Mutating a helical minibinder against a YCII-related domain protein

The site studied on this YCII-related domain protein from Pseudomonadota posed a problem of mixed chemistry. It consisted mostly of strands and loops, where isoleucine, leucine and proline side chains lay among charged residues and exposed backbone groups. A binder had to cover the nonpolar patches without leaving the polar groups between them short of water or of hydrogen-bonding partners. Nothing here was measured: every structure was a model, and every effect on binding was judged from how a structure prediction rated the interface.

Target sequence: MFIINLTYIKPLEVIDQLFEAHKEFLEQYYNSGQFLISGAKNPRIGGIIIAIGSNKKELEKIIQQDPFIKEKAATYEVIEFIPRRFNHVFDSIKEKL

Starting binder sequence: GSFLSKSERKALRRERREEMKQEMRRGAYENRQQARKQAKSPGEKEEVSRAYPTALRNVDALN

This is the structural model for those sequences.
């Protein structure tokens, strides 16, 4: 699994203008099952996306499609981790993780 | 290109990339300053100060 750590490098006004396009990008990868969860950081300096899979190069290609990355409104880093322990609420999906 | 040599096109792309990186760094510095000003606690200020060095390294690594 992957943690995608986004940091905003343009004003929040620009982020807000791009936000609908960013949500459309997220929706595409929610629908494919490749993104599990995402949200804003506190304080609101960026966002986090949790992604499924083990192919970092494929994920990097997906990330380049993000309007925040295309417009250079954010930078990112990718952290890979191996999921080993789960809350039981994930029992129906954990074999996909 | 039609008017530039291969060497000249390479130099021009490198120059534009560095201009792009400088704009991204300026944006990161401005956002850090804005976010520190808006921080509601010393803990939030520390998180802002911790996050932007990583963002700048990620800008520097772009190619």
């Amino acid at each position: 699994m992957f943690i995608i750590n986004l940091t905003y490098i343009k004003p929040l006004e620009v982020i807000d203008q791009l936000f609908e396009a960013h949500k459309e990008f997220l929706e595409q990868y929610y629908n494919s099952g490749q993104f599990l969860i995402s949200g804003a950081k506190n304080p609101r300096i960026g966002g986090i996306i949790i992604a499924i899979g083990s192919n970092k190069k494929e994920l990097e290609k997906i990330i380049q499609q993000d309007p925040f990355i295309k417009e250079k409104a954010a930078t990112y880093e990718v952290i890979e981790f191996i999921p080993r322990r789960f809350n039981h609420v994930f029992d129906s999906i954990k074999e996909k993780l | 290109g039609s008017f530039l040599s291969k060497s000249e096109r390479k130099a021009l792309r490198r120059e534009r990339r560095e201009e792009m990186k400088q704009e991204m760094r300026r944006g990161a510095y401005e956002n850090r300053q804005q976010a520190r000003k808006q921080a509601k606690s010393p803990g939030e200020k520390e998180e802002v100060s911790r996050a932007y060095p990583t963002a700048l390294r990620n800008v520097d690594a772009l190619n």

The 63-residue binder initially met the target with two helices. On the first, Met20 and Met24 lay against target Lys72, Met24 and Ala28 against Ile9, and Asn31 against Ile9 and Lys10, with hydrogen bonds to the backbone of Tyr8 and Lys10. On the second, Glu44 and Glu47 rested on target Pro43, Tyr52 and Ala55 met Thr7, and Asn58 hydrogen-bonded to the backbone of Tyr76. Each step introduced one mutation into the baseline, meaning the best design up to that point, and was compared with it.

Step 1. Q34R, in the binder's first helix, came out far behind in the prediction. Gln34 had made no lasting contact with the target, yet with arginine in its place the binder could not be positioned reliably. A longer, positively charged side chain may have been unwelcome near target Lys10, but no lost contact accounted for the result. The starting design remained the baseline.

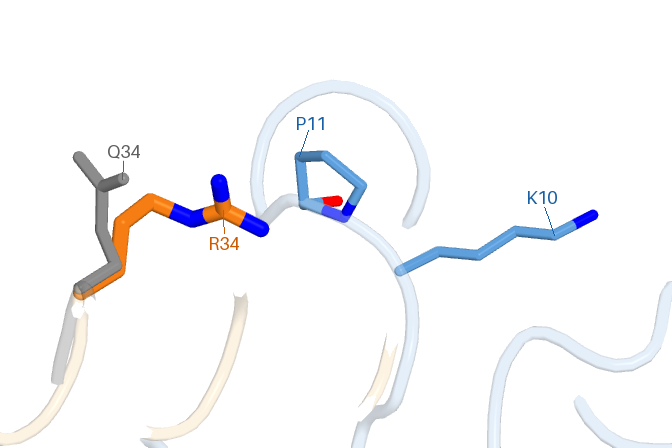
Q34R laid onto the earlier design's pose near target Lys10 and Pro11, with the old side chain in gray, the new one in orange and target residues in blue. Throughout, dashed lines are the polar contacts of just the one model drawn; the description keeps to bonds found in a majority of the models.

Step 2. The calculation favored T54L, in the second helix. Thr54 had only grazed target Glu77, whereas leucine packed against it. Although glutamate ends in a charge, the stem of its side chain is nonpolar, and the longer leucine plausibly reached far enough to cover it. T54L was carried forward into the baseline.

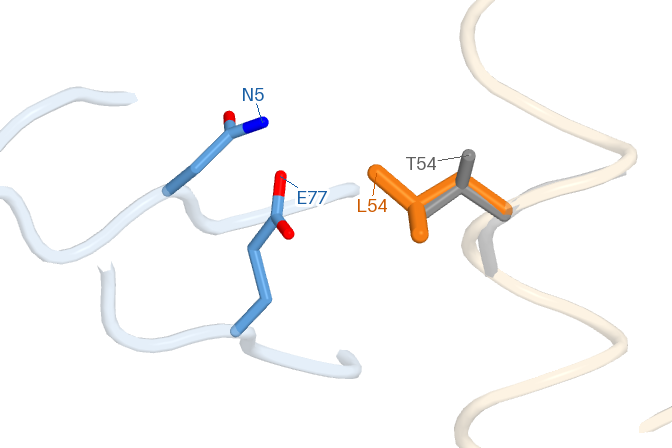
T54L with target Asn5 and Glu77.

Step 3. A28V, in the first helix, was strongly disfavored by the calculation. Ala28 had sat against target Ile9, and the valine variant yielded no trustworthy binding arrangement. Valine is more hydrophobic, but it is also wider and branches right beside the backbone. The likely reading was that the helix approached Ile9 too closely to admit the extra bulk, and alanine was retained.

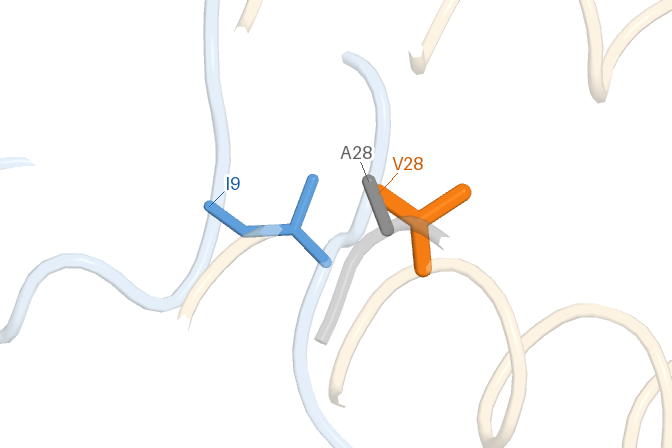
A28V with target Ile9.

Step 4. With Y52L, in the second helix, the design fell far behind in the prediction. Tyr52 had packed against target Thr7 and Ile45 while hydrogen-bonding to the backbone of Tyr8. Leucine kept some nonpolar character but had neither the ring's reach nor its hydroxyl, and the complex could no longer be modelled with confidence. The combination of packing and polar bonding appeared to matter, so tyrosine stayed.

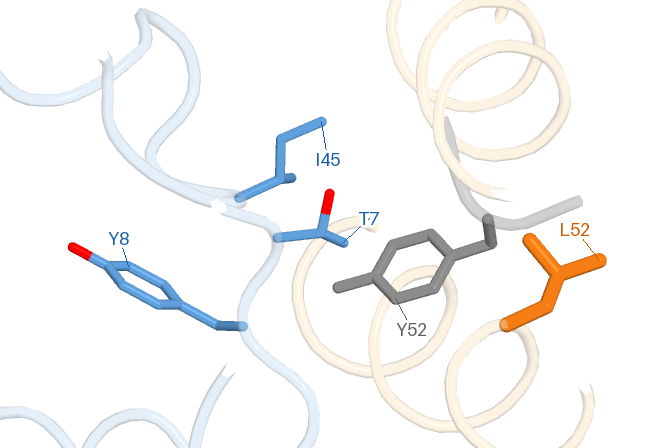
Y52L with target Thr7, Tyr8 and Ile45.

Step 5. The charge reversal E44K, in the second helix, was heavily disfavored in the calculation. Binder Glu44 had rested on target Pro43, while the lysine variant had no dependable placement. That proline is followed by the target's Arg44, so a positive charge may have suited this loop poorly, although Glu44 had shown no salt bridge to it. The mutation was dropped.

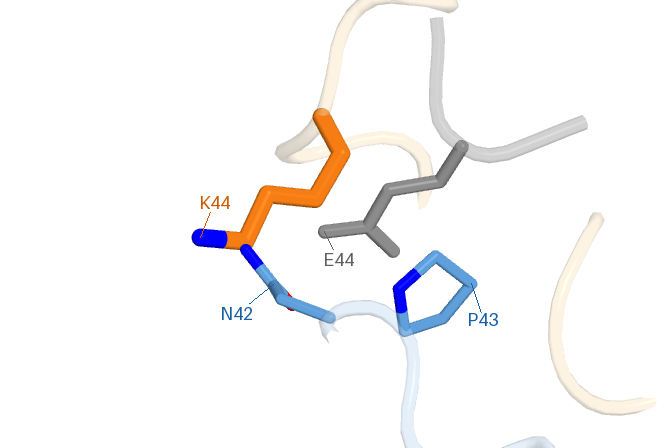
E44K laid onto the earlier design's pose, with target Asn42 and Pro43.

Step 6. V59A, also in the second helix, finished far behind the baseline in the prediction. Val59 had merely brushed target Thr75, but shortening it left the binder's position uncertain. So faint a contact did not explain so large an effect; the valine may also have helped hold the binder's own helices together. It was kept.

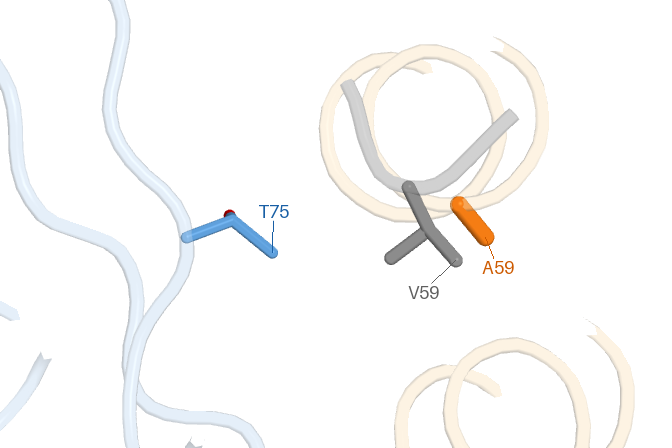
V59A laid onto the earlier design's pose, with target Thr75.

Step 7. A35F, in the first helix, came out ahead in the prediction. Ala35 had scarcely reached target Ile45, whereas the phenylalanine ring packed on both Ile45 and Leu12. These aliphatic side chains are natural partners for an aromatic ring, and the gain probably came from covering nonpolar surface that a methyl group had left open. The baseline now carried A35F together with T54L.

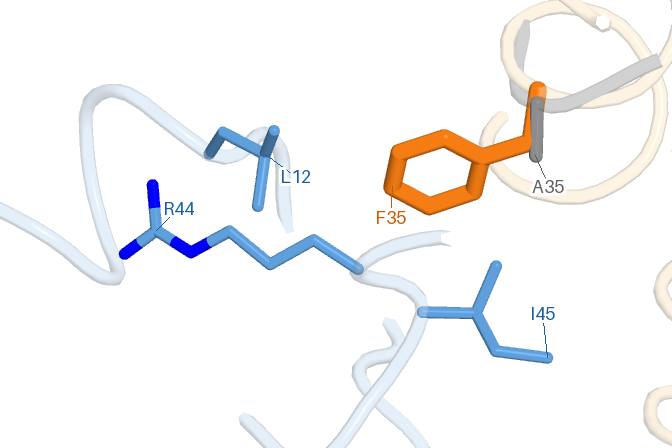
A35F with target Leu12, Arg44 and Ile45.

Step 8. E8F, early in the first helix, left the prediction essentially level. Neither the glutamate nor the phenylalanine had any sustained contact with the target. With no target surface within reach, the ring presumably had nothing to cover, and the mutation was not adopted.

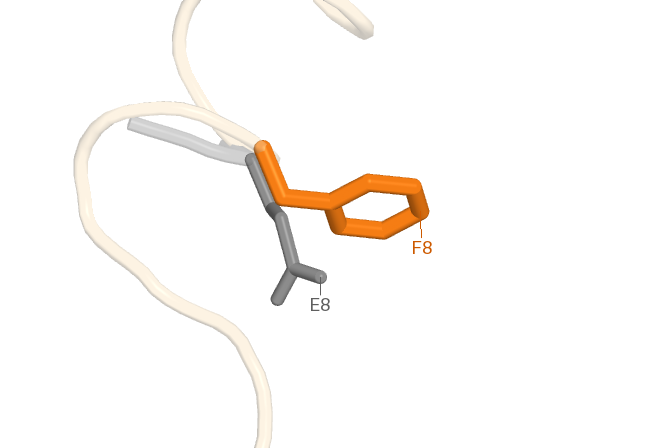
E8F, with no target residue close enough to be drawn.

Step 9. The calculation was largely indifferent to E44D, in the second helix. Aspartate lay against target Pro43 as glutamate had, keeping the negative charge on a side chain one methylene shorter. Set beside E44K, this suggested that charge mattered more here than exact length, though no neutral residue was tried. The baseline kept Glu44.

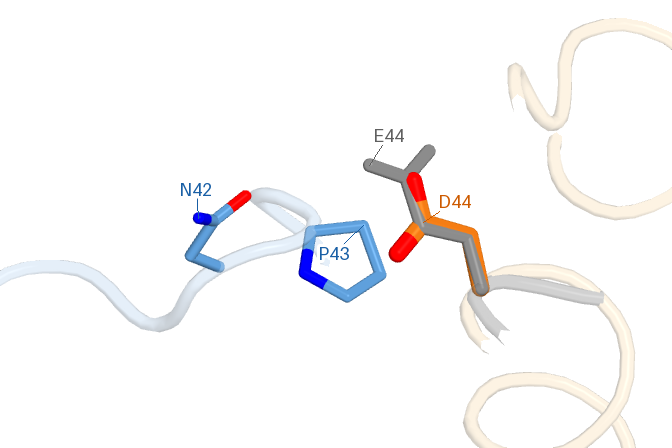
E44D with target Asn42 and Pro43.

Step 10. K6F, near the binder's amino terminus, came out about even in the prediction. The position stood clear of the target with either side chain, so trading a charge for an aromatic ring neither made nor broke an interface contact. The baseline was unchanged.

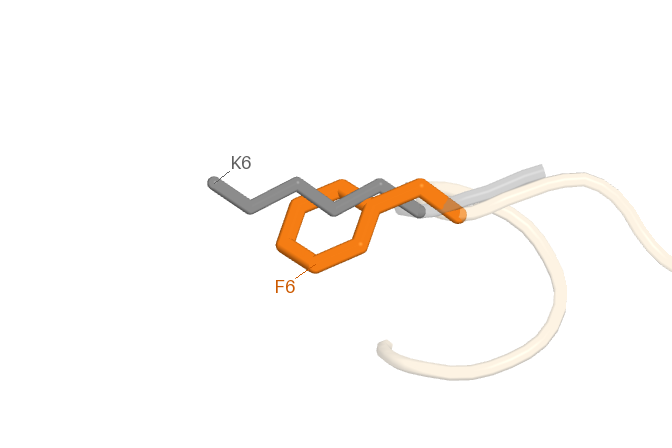
K6F, with no target residue close enough to be drawn.

Step 11. Q34R, now made on the baseline containing T54L and A35F, was strongly disfavored by the calculation. Like glutamine, the arginine formed no stable contact with the target, but the binder shifted and its Glu47 lost its packing on target Pro43. The harm therefore seemed indirect, acting on how the whole binder sat, and the contacts did not reveal its cause. Having fared badly in both backgrounds, arginine was again rejected.

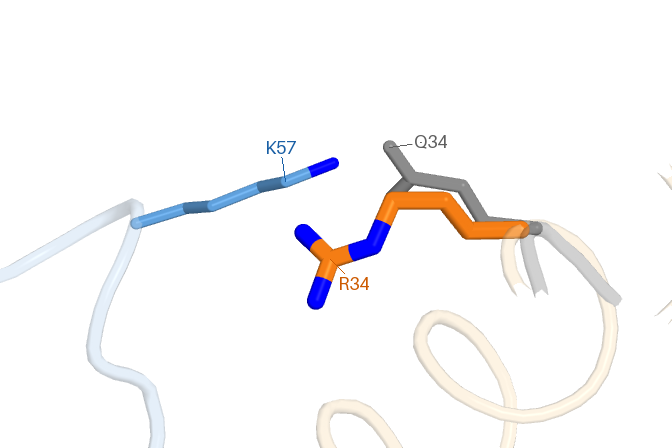
Q34R with the old binder laid onto the new pose, showing target Lys57.

Step 12. Repeated on this same baseline, Y52L came out far behind in the prediction. Leucine made no consistent target contact, giving up the tyrosine's packing on Thr7 and Ile45 and its hydrogen bond to the Tyr8 backbone. Binder Asn58 gained packing and a hydrogen bond with target Thr75, but these evidently did not compensate. Because ring and hydroxyl were removed together, their contributions could not be separated. Tyr52 was retained.

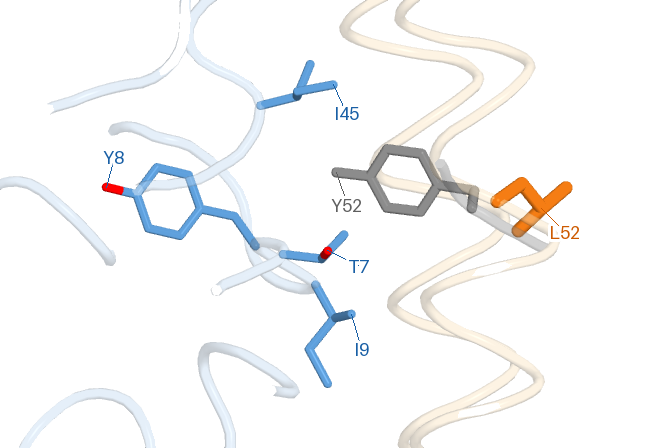
Y52L with target Thr7, Tyr8, Ile9 and Ile45.

Step 13. The calculation disfavored A28F, in the first helix, by a wide margin. Where alanine had fitted against target Ile9, phenylalanine left no credible model of the complex. Valine and phenylalanine differ greatly in shape but are both larger than alanine, which pointed to a lack of room. The substitution that had helped at position 35 thus did not transfer to position 28, and it was discarded.

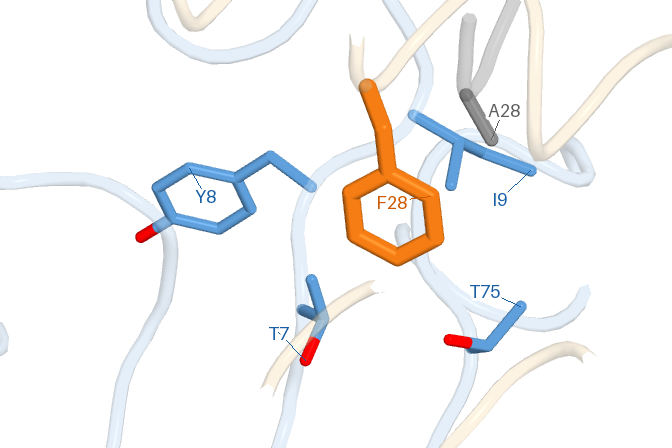
A28F with target Thr7, Tyr8, Ile9 and Thr75.

Step 14. Q22A, in the first helix, made little difference to the prediction. Gln22 had not engaged the target, and neither did alanine. Both residues suit a helix, so the binder's shape was probably undisturbed. The mutation was not carried forward.

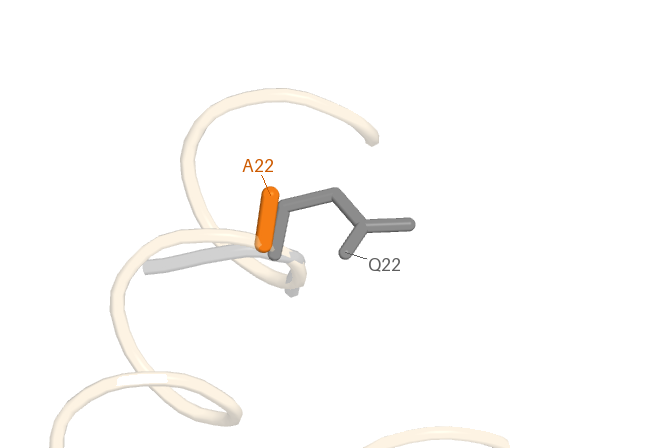
Q22A, with no target residue close enough to be drawn.

Step 15. E46D, in the second helix, was neither favored nor disfavored by the calculation. Although it lay between binder Glu44 and Glu47 in sequence, position 46 stayed out of the interface with either acid, which probably explained why shortening it had little effect. Glu46 remained.

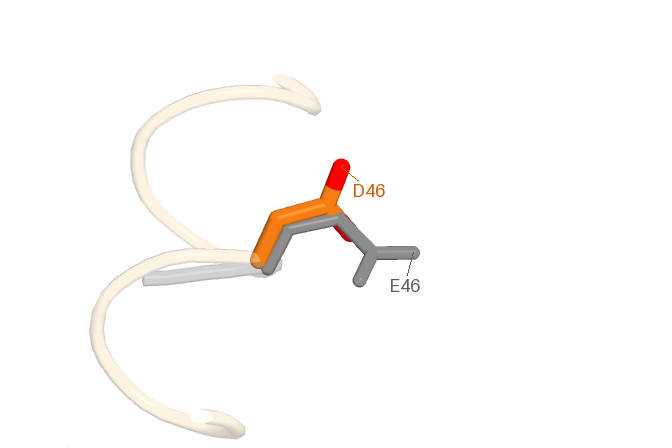
E46D, with no target residue close enough to be drawn.

Step 16. G27N, in the first helix, came out behind in the prediction. Gly27 had lightly touched target Ile9, and asparagine added only a glancing contact with Lys10. Elsewhere, binder Tyr52 lost its packing on target Ile45. The added side chain may have nudged the binder out of its close fit while forming no hydrogen bond in return, and glycine was kept.

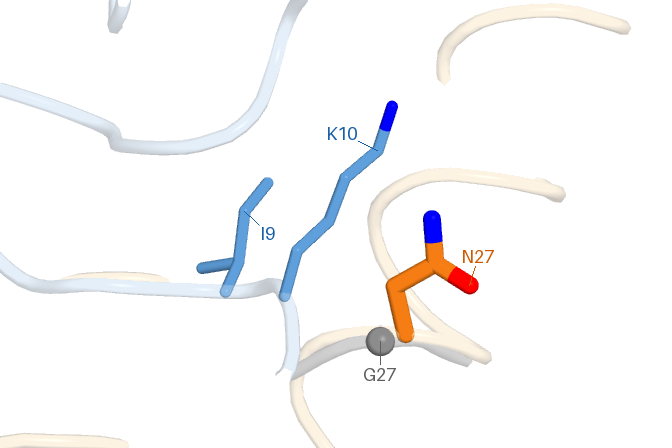
G27N with target Ile9 and Lys10.

The best design overall was the baseline established at step 7, carrying T54L and A35F. It came out ahead of the starting binder in the prediction, and its interface was modelled with confidence. It added packing on target Leu12 and Glu77 and extended the coverage of Ile45, although the initial hydrogen bond from binder Asn58 to Tyr76 was no longer among its steady contacts.

Final binder sequence: GSFLSKSERKALRRERREEMKQEMRRGAYENRQQFRKQAKSPGEKEEVSRAYPLALRNVDALN

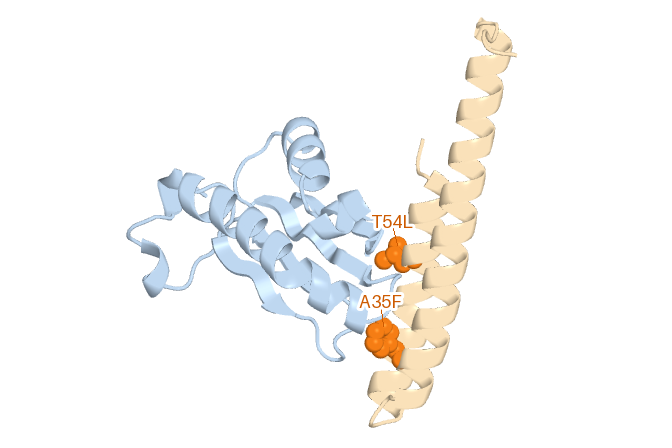
The whole final complex, with the target in pale blue, the binder in pale orange and the side chains that differ from the start as orange spheres.

Taken together, the predictions favored a binder that lay close along target Thr7 to Lys10 and added nonpolar bulk only where there was both room and a partner. Binder position 52 called for tyrosine, combining packing on Thr7 and Ile45 with a hydrogen bond to the Tyr8 backbone. Positions 27 and 28, beside target Ile9, did best with glycine and alanine. Larger hydrophobic side chains were favored at 35, where phenylalanine covered Leu12 and Ile45, and at 54, where leucine met Glu77. Position 44 accepted either acidic residue against Pro43. Binder Met20, Met24, Asn31, Glu47 and Ala55 also carried the modelled interface, with Asn31 bonding to the target backbone, but alternatives to them went untested. The changes to avoid, on these calculations, were enlarging 27 or 28, replacing Tyr52 with leucine, trimming Val59 to alanine, and placing arginine at 34 or lysine at 44. Mutations away from the interface, at 6, 8, 22 and 46, offered no predicted benefit.